# Sequence edits in a minibinder against a DUF2203 domain-containing protein

The target is a DUF2203 domain-containing protein from Planctomycetia.

Target sequence: MLPLVRSIATDIAEVFRNVTGRRTDLHRLFRKGTTLSSGPLYDDELAESRADLQEEYEKIWRYRAELESLGVFLRQTEEGGIEFPTIVNGREAFFSWRTGEKTVQFWRFADMPYSTRRSELPTAE

Starting binder sequence: SKELESLKRQKENAKNSRRKLVKAFAKRNKSPKAIAELKELLSGPIPILDRAIKRVEKQLAKEAAH

Predicted starting complex, target first:
């Protein structure tokens, strides 16, 4: 039996990766479309296709922006991660989760790089 | 104590973040299973901080008994 061990945070991190990938794909599609079409009649159909893609792209970006406005920061690693805010002894910090961890168990100060080794909860001292 | 107040604030911040994120997620995903999984994931700090708070409170009570 293969248990479905997927965290919702992994899904959120995948949304961020998908938004980044679609942005690259949109730029790539725009340049190919311009190369394939040089006629004015074709421009209206191409513009409608690009508007549809732009609308979808904006929906994905709004979802990411909503998450970030709530303090969910999607961190790009090979497996992905999320962080959300707290205060430790008057200093800005994040609770920190990476794919593969069962629950949120780590934290770091906000002024330390994401790559810095995280501390286990509870906060020391 | 400053340590105790810091731990209590961290617990409240974790609870507030959980509430906000679950609410935003539930607008887009109506699966009760997915919502429960997110709640459990985001709840990780709360029992850990509770234990730390109780440990500090016990220590302070021992010191006050003198």
């Amino acid at each position: 039996m293969l248990p479905l061990v997927r965290s919702i945070a992994t899904d959120i991190a995948e949304v961020f990766r998908n938004v980044t990938g679609r942005r690259t794909d949109l730029h790539r599609l725009f340049r190919k479309g311009t190369t394939l079409s040089s006629g004015p009649l074709y421009d209206d159909e191409l513009a409608e296709s690009r508007a549809d893609l732009q609308e979808e792209y904006e929906k994905i970006w709004r979802y990411r922006a909503e998450l970030e406005s709530l303090g969910v920061f999607l961190r790009q690693t090979e497996e992905g991660g999320i962080e959300f805010p707290t205060i430790v002894n008057g200093r800005e910090a994040f609770f920190s989760w990476r794919t593969g961890e069962k629950t949120v168990q780590f934290w770091r100060f906000a002024d330390m790089p994401y790559s810095t080794r995280r501390s286990e909860l509870p906060t020391a001292e | 104590s400053k340590e105790l107040e810091s731990l209590k604030r961290q617990k409240e911040n974790a609870k507030n973040s959980r509430r906000k994120l679950v609410k935003a997620f539930a607008k887009r995903n109506k699966s009760p299973k997915a919502i429960a999984e997110l709640k459990e994931l985001l709840s990780g700090p709360i029992p850990i901080l509770d234990r730390a708070i109780k440990r500090v409170e016990k220590q302070l009570a021992k010191e006050a008994a003198h």

Nothing here is measured: all structures and binding outcomes are computational predictions.

## 1. Mutant Q10→H/L21→R

In the binder's first helix, Q10 lies against target V88 and hydrogen-bonds to target T123, while L21 rests on target L70 and V72. Q10→H/L21→R makes predicted binding much weaker. No reliable complex emerges; a charge among nonpolar side chains may be costly, but the edits cannot be separated.

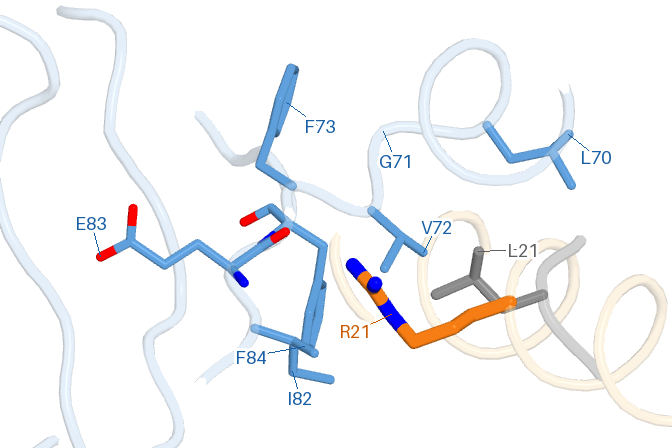
L21→R, superimposed on the earlier pose near target L70, V72 and F84, with the old side chain gray, the new one orange and target residues blue. Throughout, dashed lines are the polar contacts of just the one model drawn; only those that persist from model to model count as bonds in the text.

## 2. Mutant A14→F/A52→G

Binder A14, in the first helix, meets target F95, and binder A52, in the second, meets target P122. The predicted effect of A14→F/A52→G on binding is strongly negative. F14 still reaches target F95, but G52 has no stable partner, and binder N13 loses target T86. The ring may wedge the surfaces apart, or glycine may loosen the second helix.

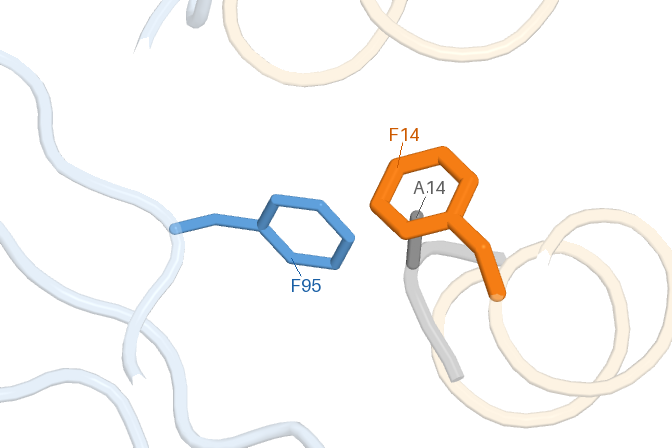
A14→F beside target F95.

## 3. Mutant A24→K/E40→Q

Binder A24, in the first helix, grazes target E66 and L70; binder E40, in the second, grazes target T103. Judged against the parent sequence, A24→K/E40→Q confers diminished predicted binding. The binder shifts, gaining a salt bridge from its E37 to target R6 but losing hydrogen bonds to target T86 and the N89 backbone, apparently a poor exchange.

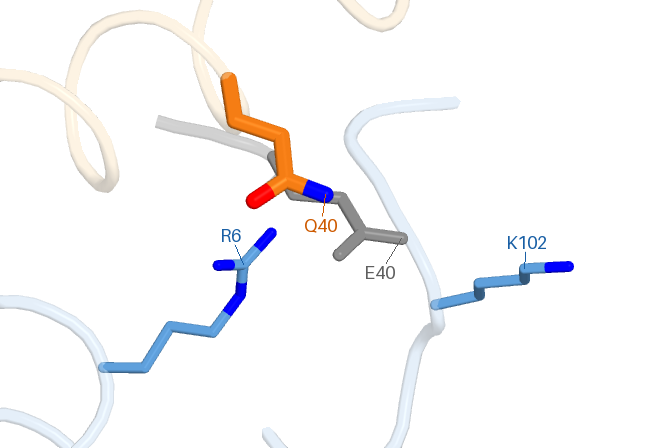
E40→Q near target R6 and K102.

## 4. Mutant F25→P/E40→D

Binder F25, late in the first helix, leans on target I8, while binder E40 skims target T103. F25→P/E40→D makes modelled binding far weaker. The binder has no dependable placement, plausibly because proline removes an aromatic contact and disrupts the helix, although D40 may contribute.

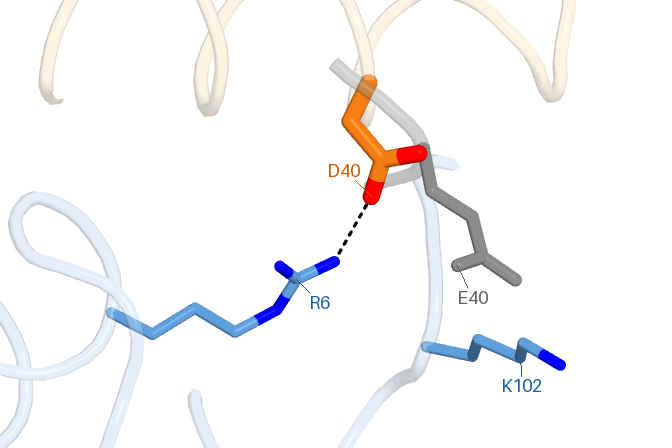
E40→D near target R6 and K102.

## 5. Mutant Q10→I

Binder Q10 contacts target V88 and T123, hydrogen-bonding to the latter. The computed effect of Q10→I on binding is strongly negative. Isoleucine's side chain cannot make that bond, which may matter in this parent sequence, but without a credible complex the cause remains uncertain.

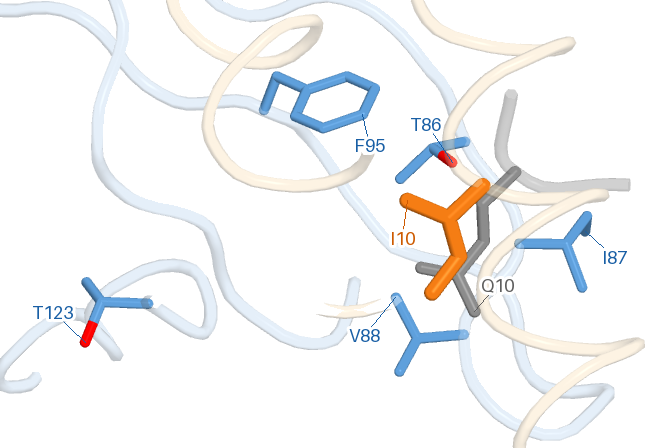
Q10→I among target V88, F95 and T123.

## 6. Mutant N13→T

Binder N13, in the first helix, touches and hydrogen-bonds to T86 on a target strand. Relative to the parent sequence, N13→T confers improved predicted binding. T13 keeps both interactions, while binder F25 loses target I8, so the contacts do not explain the gain. Threonine may present its polar group more rigidly. The edit is carried forward.

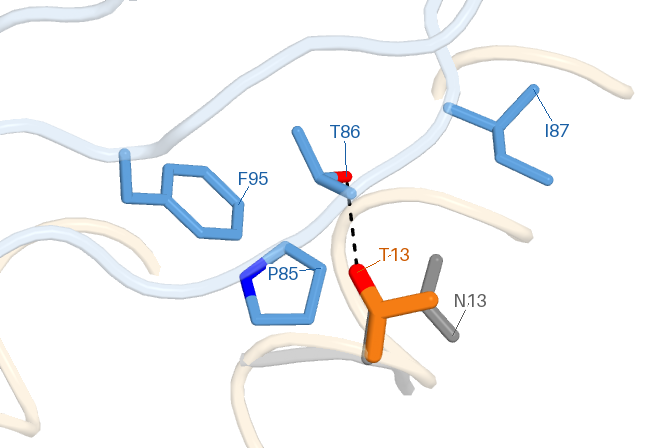
N13→T beside target P85, T86 and I87.

## 7. Mutant A24→S/A52→S

Binder A24 sits at the fringe of target E66 and L70, and binder A52 rests on target P122. A24→S/A52→S makes essentially no difference to predicted binding. S24 hydrogen-bonds to target E66 and binder F25 regains target I8, but S52 only brushes target P122 and binder L49 leaves target F95. These changes may cancel; neither edit is kept.

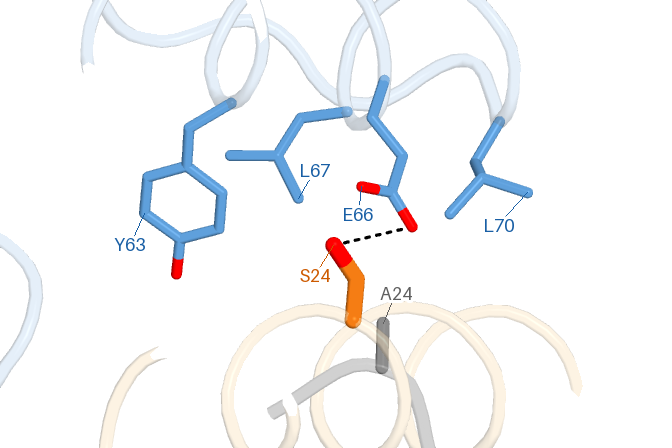
A24→S near target E66 and L70.

## 8. Mutant L21→F

In the parent sequence, binder L21 contacts target V72. The predicted effect of L21→F on binding is positive. F21 reaches target L67 and I82 as well as V72, and binder F25 recovers target I8. The larger ring probably fills this hydrophobic patch more completely. F21 joins the parent sequence.

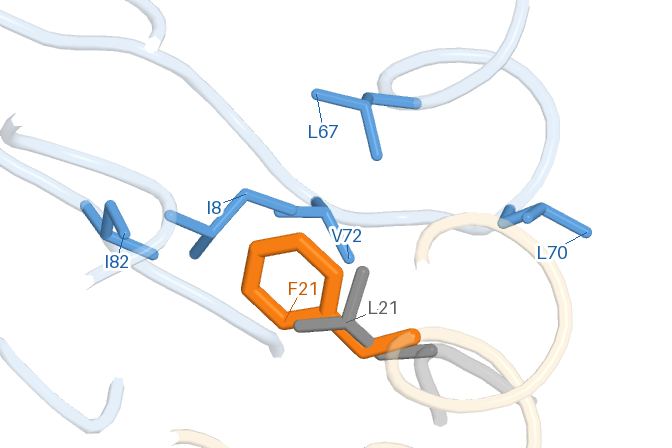
L21→F among target L67, V72 and I82.

## 9. Mutant K33→A

Binder K33, early in the second helix, makes only glancing contact with target V5. Judged against the parent sequence, K33→A confers no appreciable change in modelled binding. A33 has no persistent partner, suggesting that the lysine contributes little. The edit is not retained.

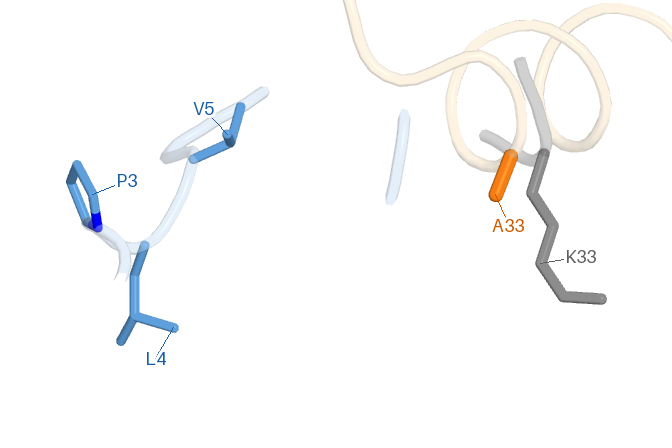
K33→A near target P3, L4 and V5.

## 10. Mutant P45→L

Binder P45, in the second helix, nestles against target F95, V104 and L121. P45→L makes predicted binding much weaker. No convincing bound arrangement remains. Leucine may be too large for this site, or proline may give the helix a shape that fits it.

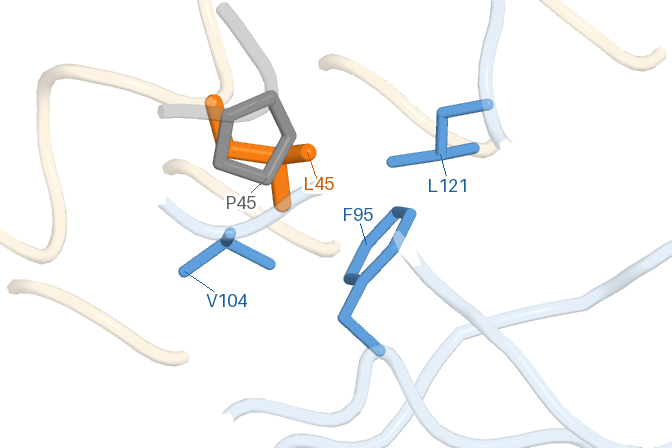
P45→L among target F95, V104 and L121.

## 11. Mutant L7→H/G44→Y

Binder L7, in the first helix, brushes target T123; binder G44, in the second, brushes target T103 and V104. The expected effect of L7→H/G44→Y on binding is strongly negative. The binder is no longer placed reliably. Tyrosine may find no room where glycine approaches the target, although H7 could share responsibility.

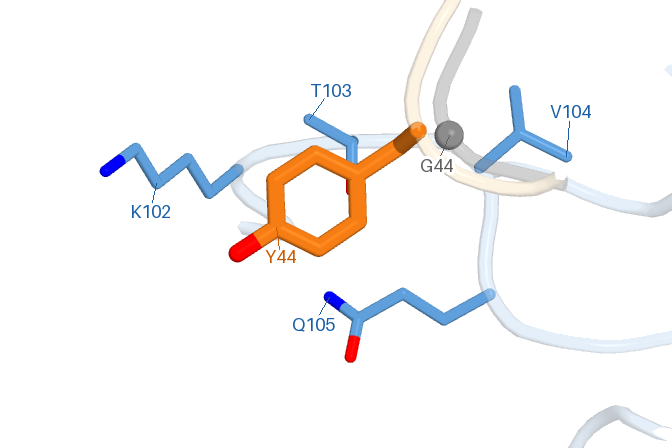
G44→Y, superimposed on the earlier pose, near target T103, V104 and Q105.

## 12. Mutant Q10→F

Binder Q10 still lies against target V88 and hydrogen-bonds to target T123. Compared with the parent sequence, Q10→F confers greatly diminished predicted binding. There is no trustworthy complex to inspect, but a rigid ring could crowd a site that accommodates the slimmer glutamine.

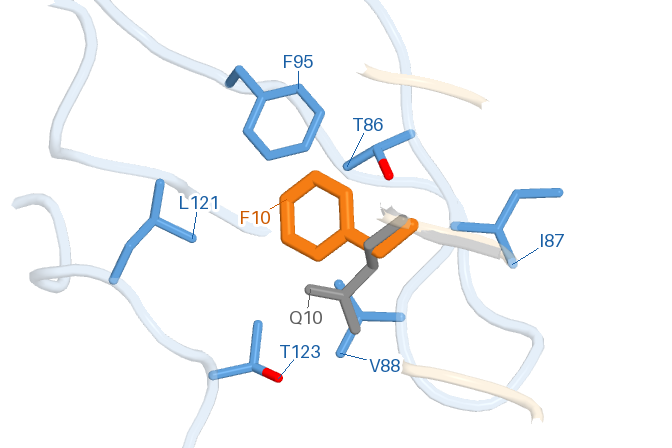
Q10→F, superimposed on the earlier pose, among target V88, F95 and T123.

## 13. Mutant R28→N/G44→P

R28, in the binder's loop, rests on target Y63 and forms a salt bridge with target E66; binder G44 skims target T103 and V104. R28→N/G44→P makes computed binding far weaker. The bound geometry becomes uncertain. Asparagine cannot keep the charge pair and proline may distort the second helix, so either could be responsible.

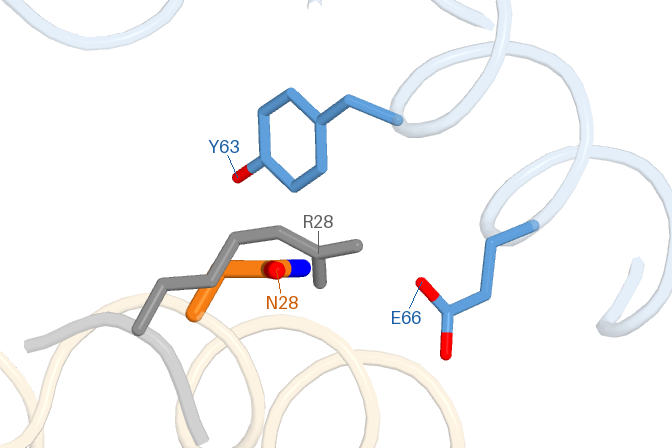
R28→N beside target Y63 and E66.

## 14. Mutant L49→I

Binder L49, in the second helix, contacts target F95. The predicted effect of L49→I on binding is roughly neutral. I49 maintains the contact, suggesting that the exact branching matters little. The parent sequence keeps leucine.

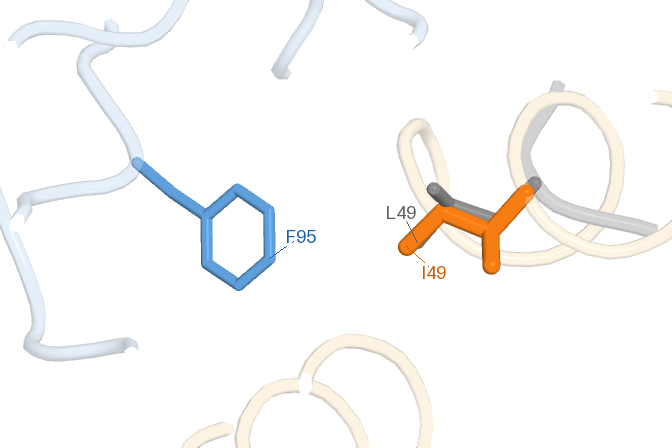
L49→I beside target F95.

## 15. Mutant L49→V

The same binder leucine, lying against target F95, is now shortened. Judged against the parent sequence, L49→V confers no clear change in predicted binding. V49 lacks any steady contact, so this interaction appears dispensable. Leucine again stays.

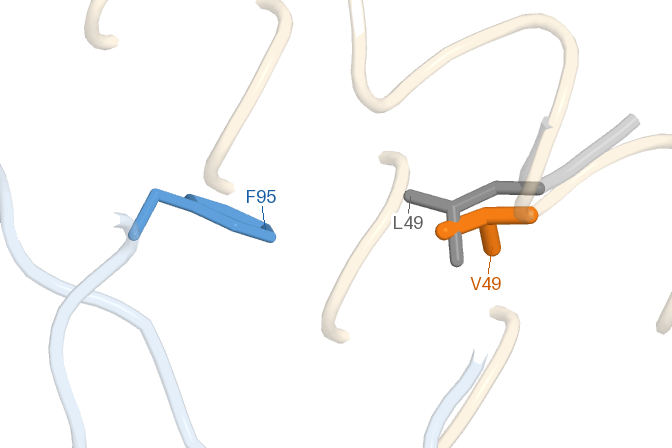
L49→V near target F95.

## 16. Mutant E3→L/E40→K

Binder E3, early in the first helix, touches target E125, while binder E40 grazes target K102 and T103. E3→L/E40→K makes predicted binding weaker. L3 still meets target E125, and K40 brushes only target T103. Repulsion between K40 and target K102 is plausible, though neither edit is tested alone.

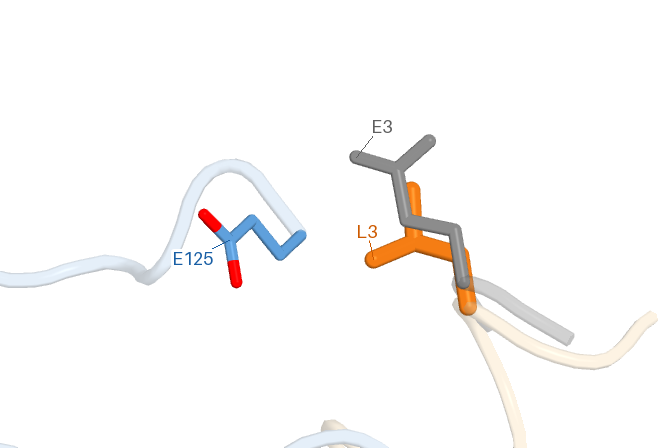
E3→L beside target E125.

## 17. Mutant Q10→I/S17→G

Binder Q10 engages target V88 and T123, and S17, further along the same helix, rests on target F84. The modelled effect of Q10→I/S17→G on binding is about neutral. I10 contacts target V88, F95 and T123, G17 scarcely reaches target F84, and binder S6 loses its hydrogen bonds to target N89.

Added nonpolar contact may offset these losses. The contrast with mutant 5 could arise from G17 or from the inherited T13 and F21. Neither new edit is kept.

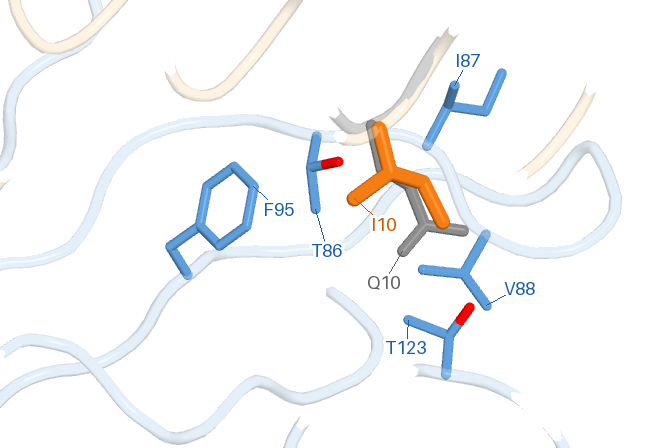
Q10→I among target V88, F95 and T123.

## 18. Mutant S17→T/K30→L

Binder S17 touches target F84, whereas K30, in the binder's loop, has no stable target partner. Judged against the parent sequence, S17→T/K30→L confers improved predicted binding. T17 stays on target F84, and L30 meets target Y63. Binder A24 gains target L70, binder F25 trades target I8 for E66 and L67, and binder F21 loses target V72 and I82.

Closer packing along the target helix bearing Y63 may explain the gain, which cannot be assigned to either edit alone. Both are kept.

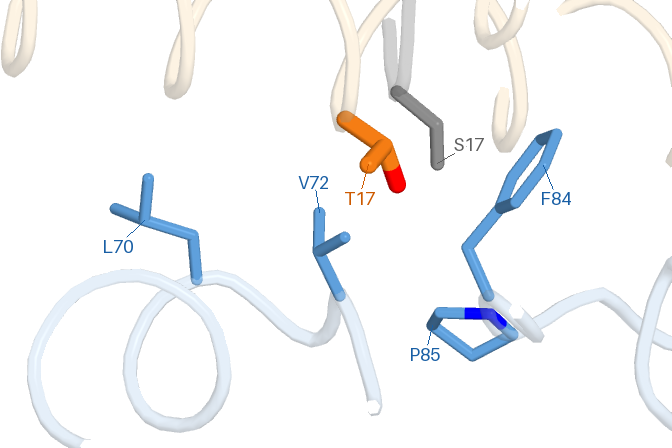
S17→T near target V72, F84 and P85.

## The final design and the target's preferences

The best design carries N13→T/S17→T/L21→F/K30→L. Its modelled interface is confident, and its predicted binding is far better than that of the starting sequence.

Final binder sequence: SKELESLKRQKETAKNTRRKFVKAFAKRNLSPKAIAELKELLSGPIPILDRAIKRVEKQLAKEAAH

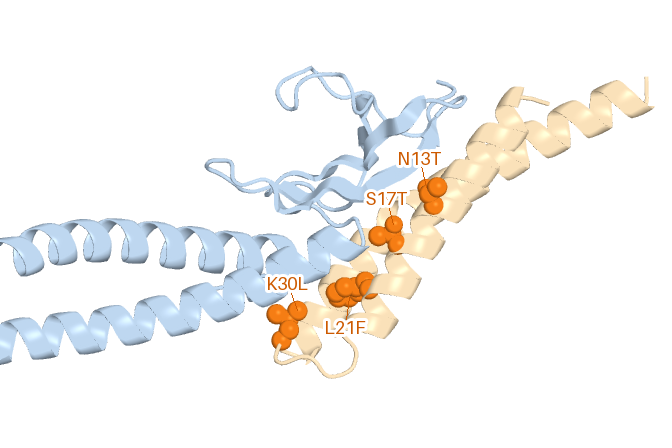
The final complex, with the target pale blue, the binder pale orange and side chains that differ from the start as orange spheres.

Along the target's strands and adjoining loops, the predictions favor modestly sized, mostly polar side chains on the first helix. Binder S6, Q10 and T13 hydrogen-bond to target N89, T123 and T86, respectively, while binder A14 and T17 fit against target F95 and F84.

Against the target helix spanning Y63 to L70, they favor large nonpolar residues at binder positions 21, 25 and 30, with binder R28 supplying a positive charge opposite target E66. On the second helix, binder L38, L41, L42 and P45 cover a hydrophobic target surface that includes I8, F84, W97 and V104, although only P45 is probed by an edit. Binder positions 33 and 49 tolerate the replacements tried.

The predictions disfavor phenylalanine at binder position 10 and leucine at 45, while tolerance of isoleucine at 10 depends on the surrounding sequence. With less certainty, because the edits come in pairs, they also argue against bulk at 14, arginine at 21, proline at 25, and replacing R28, E40 or G44.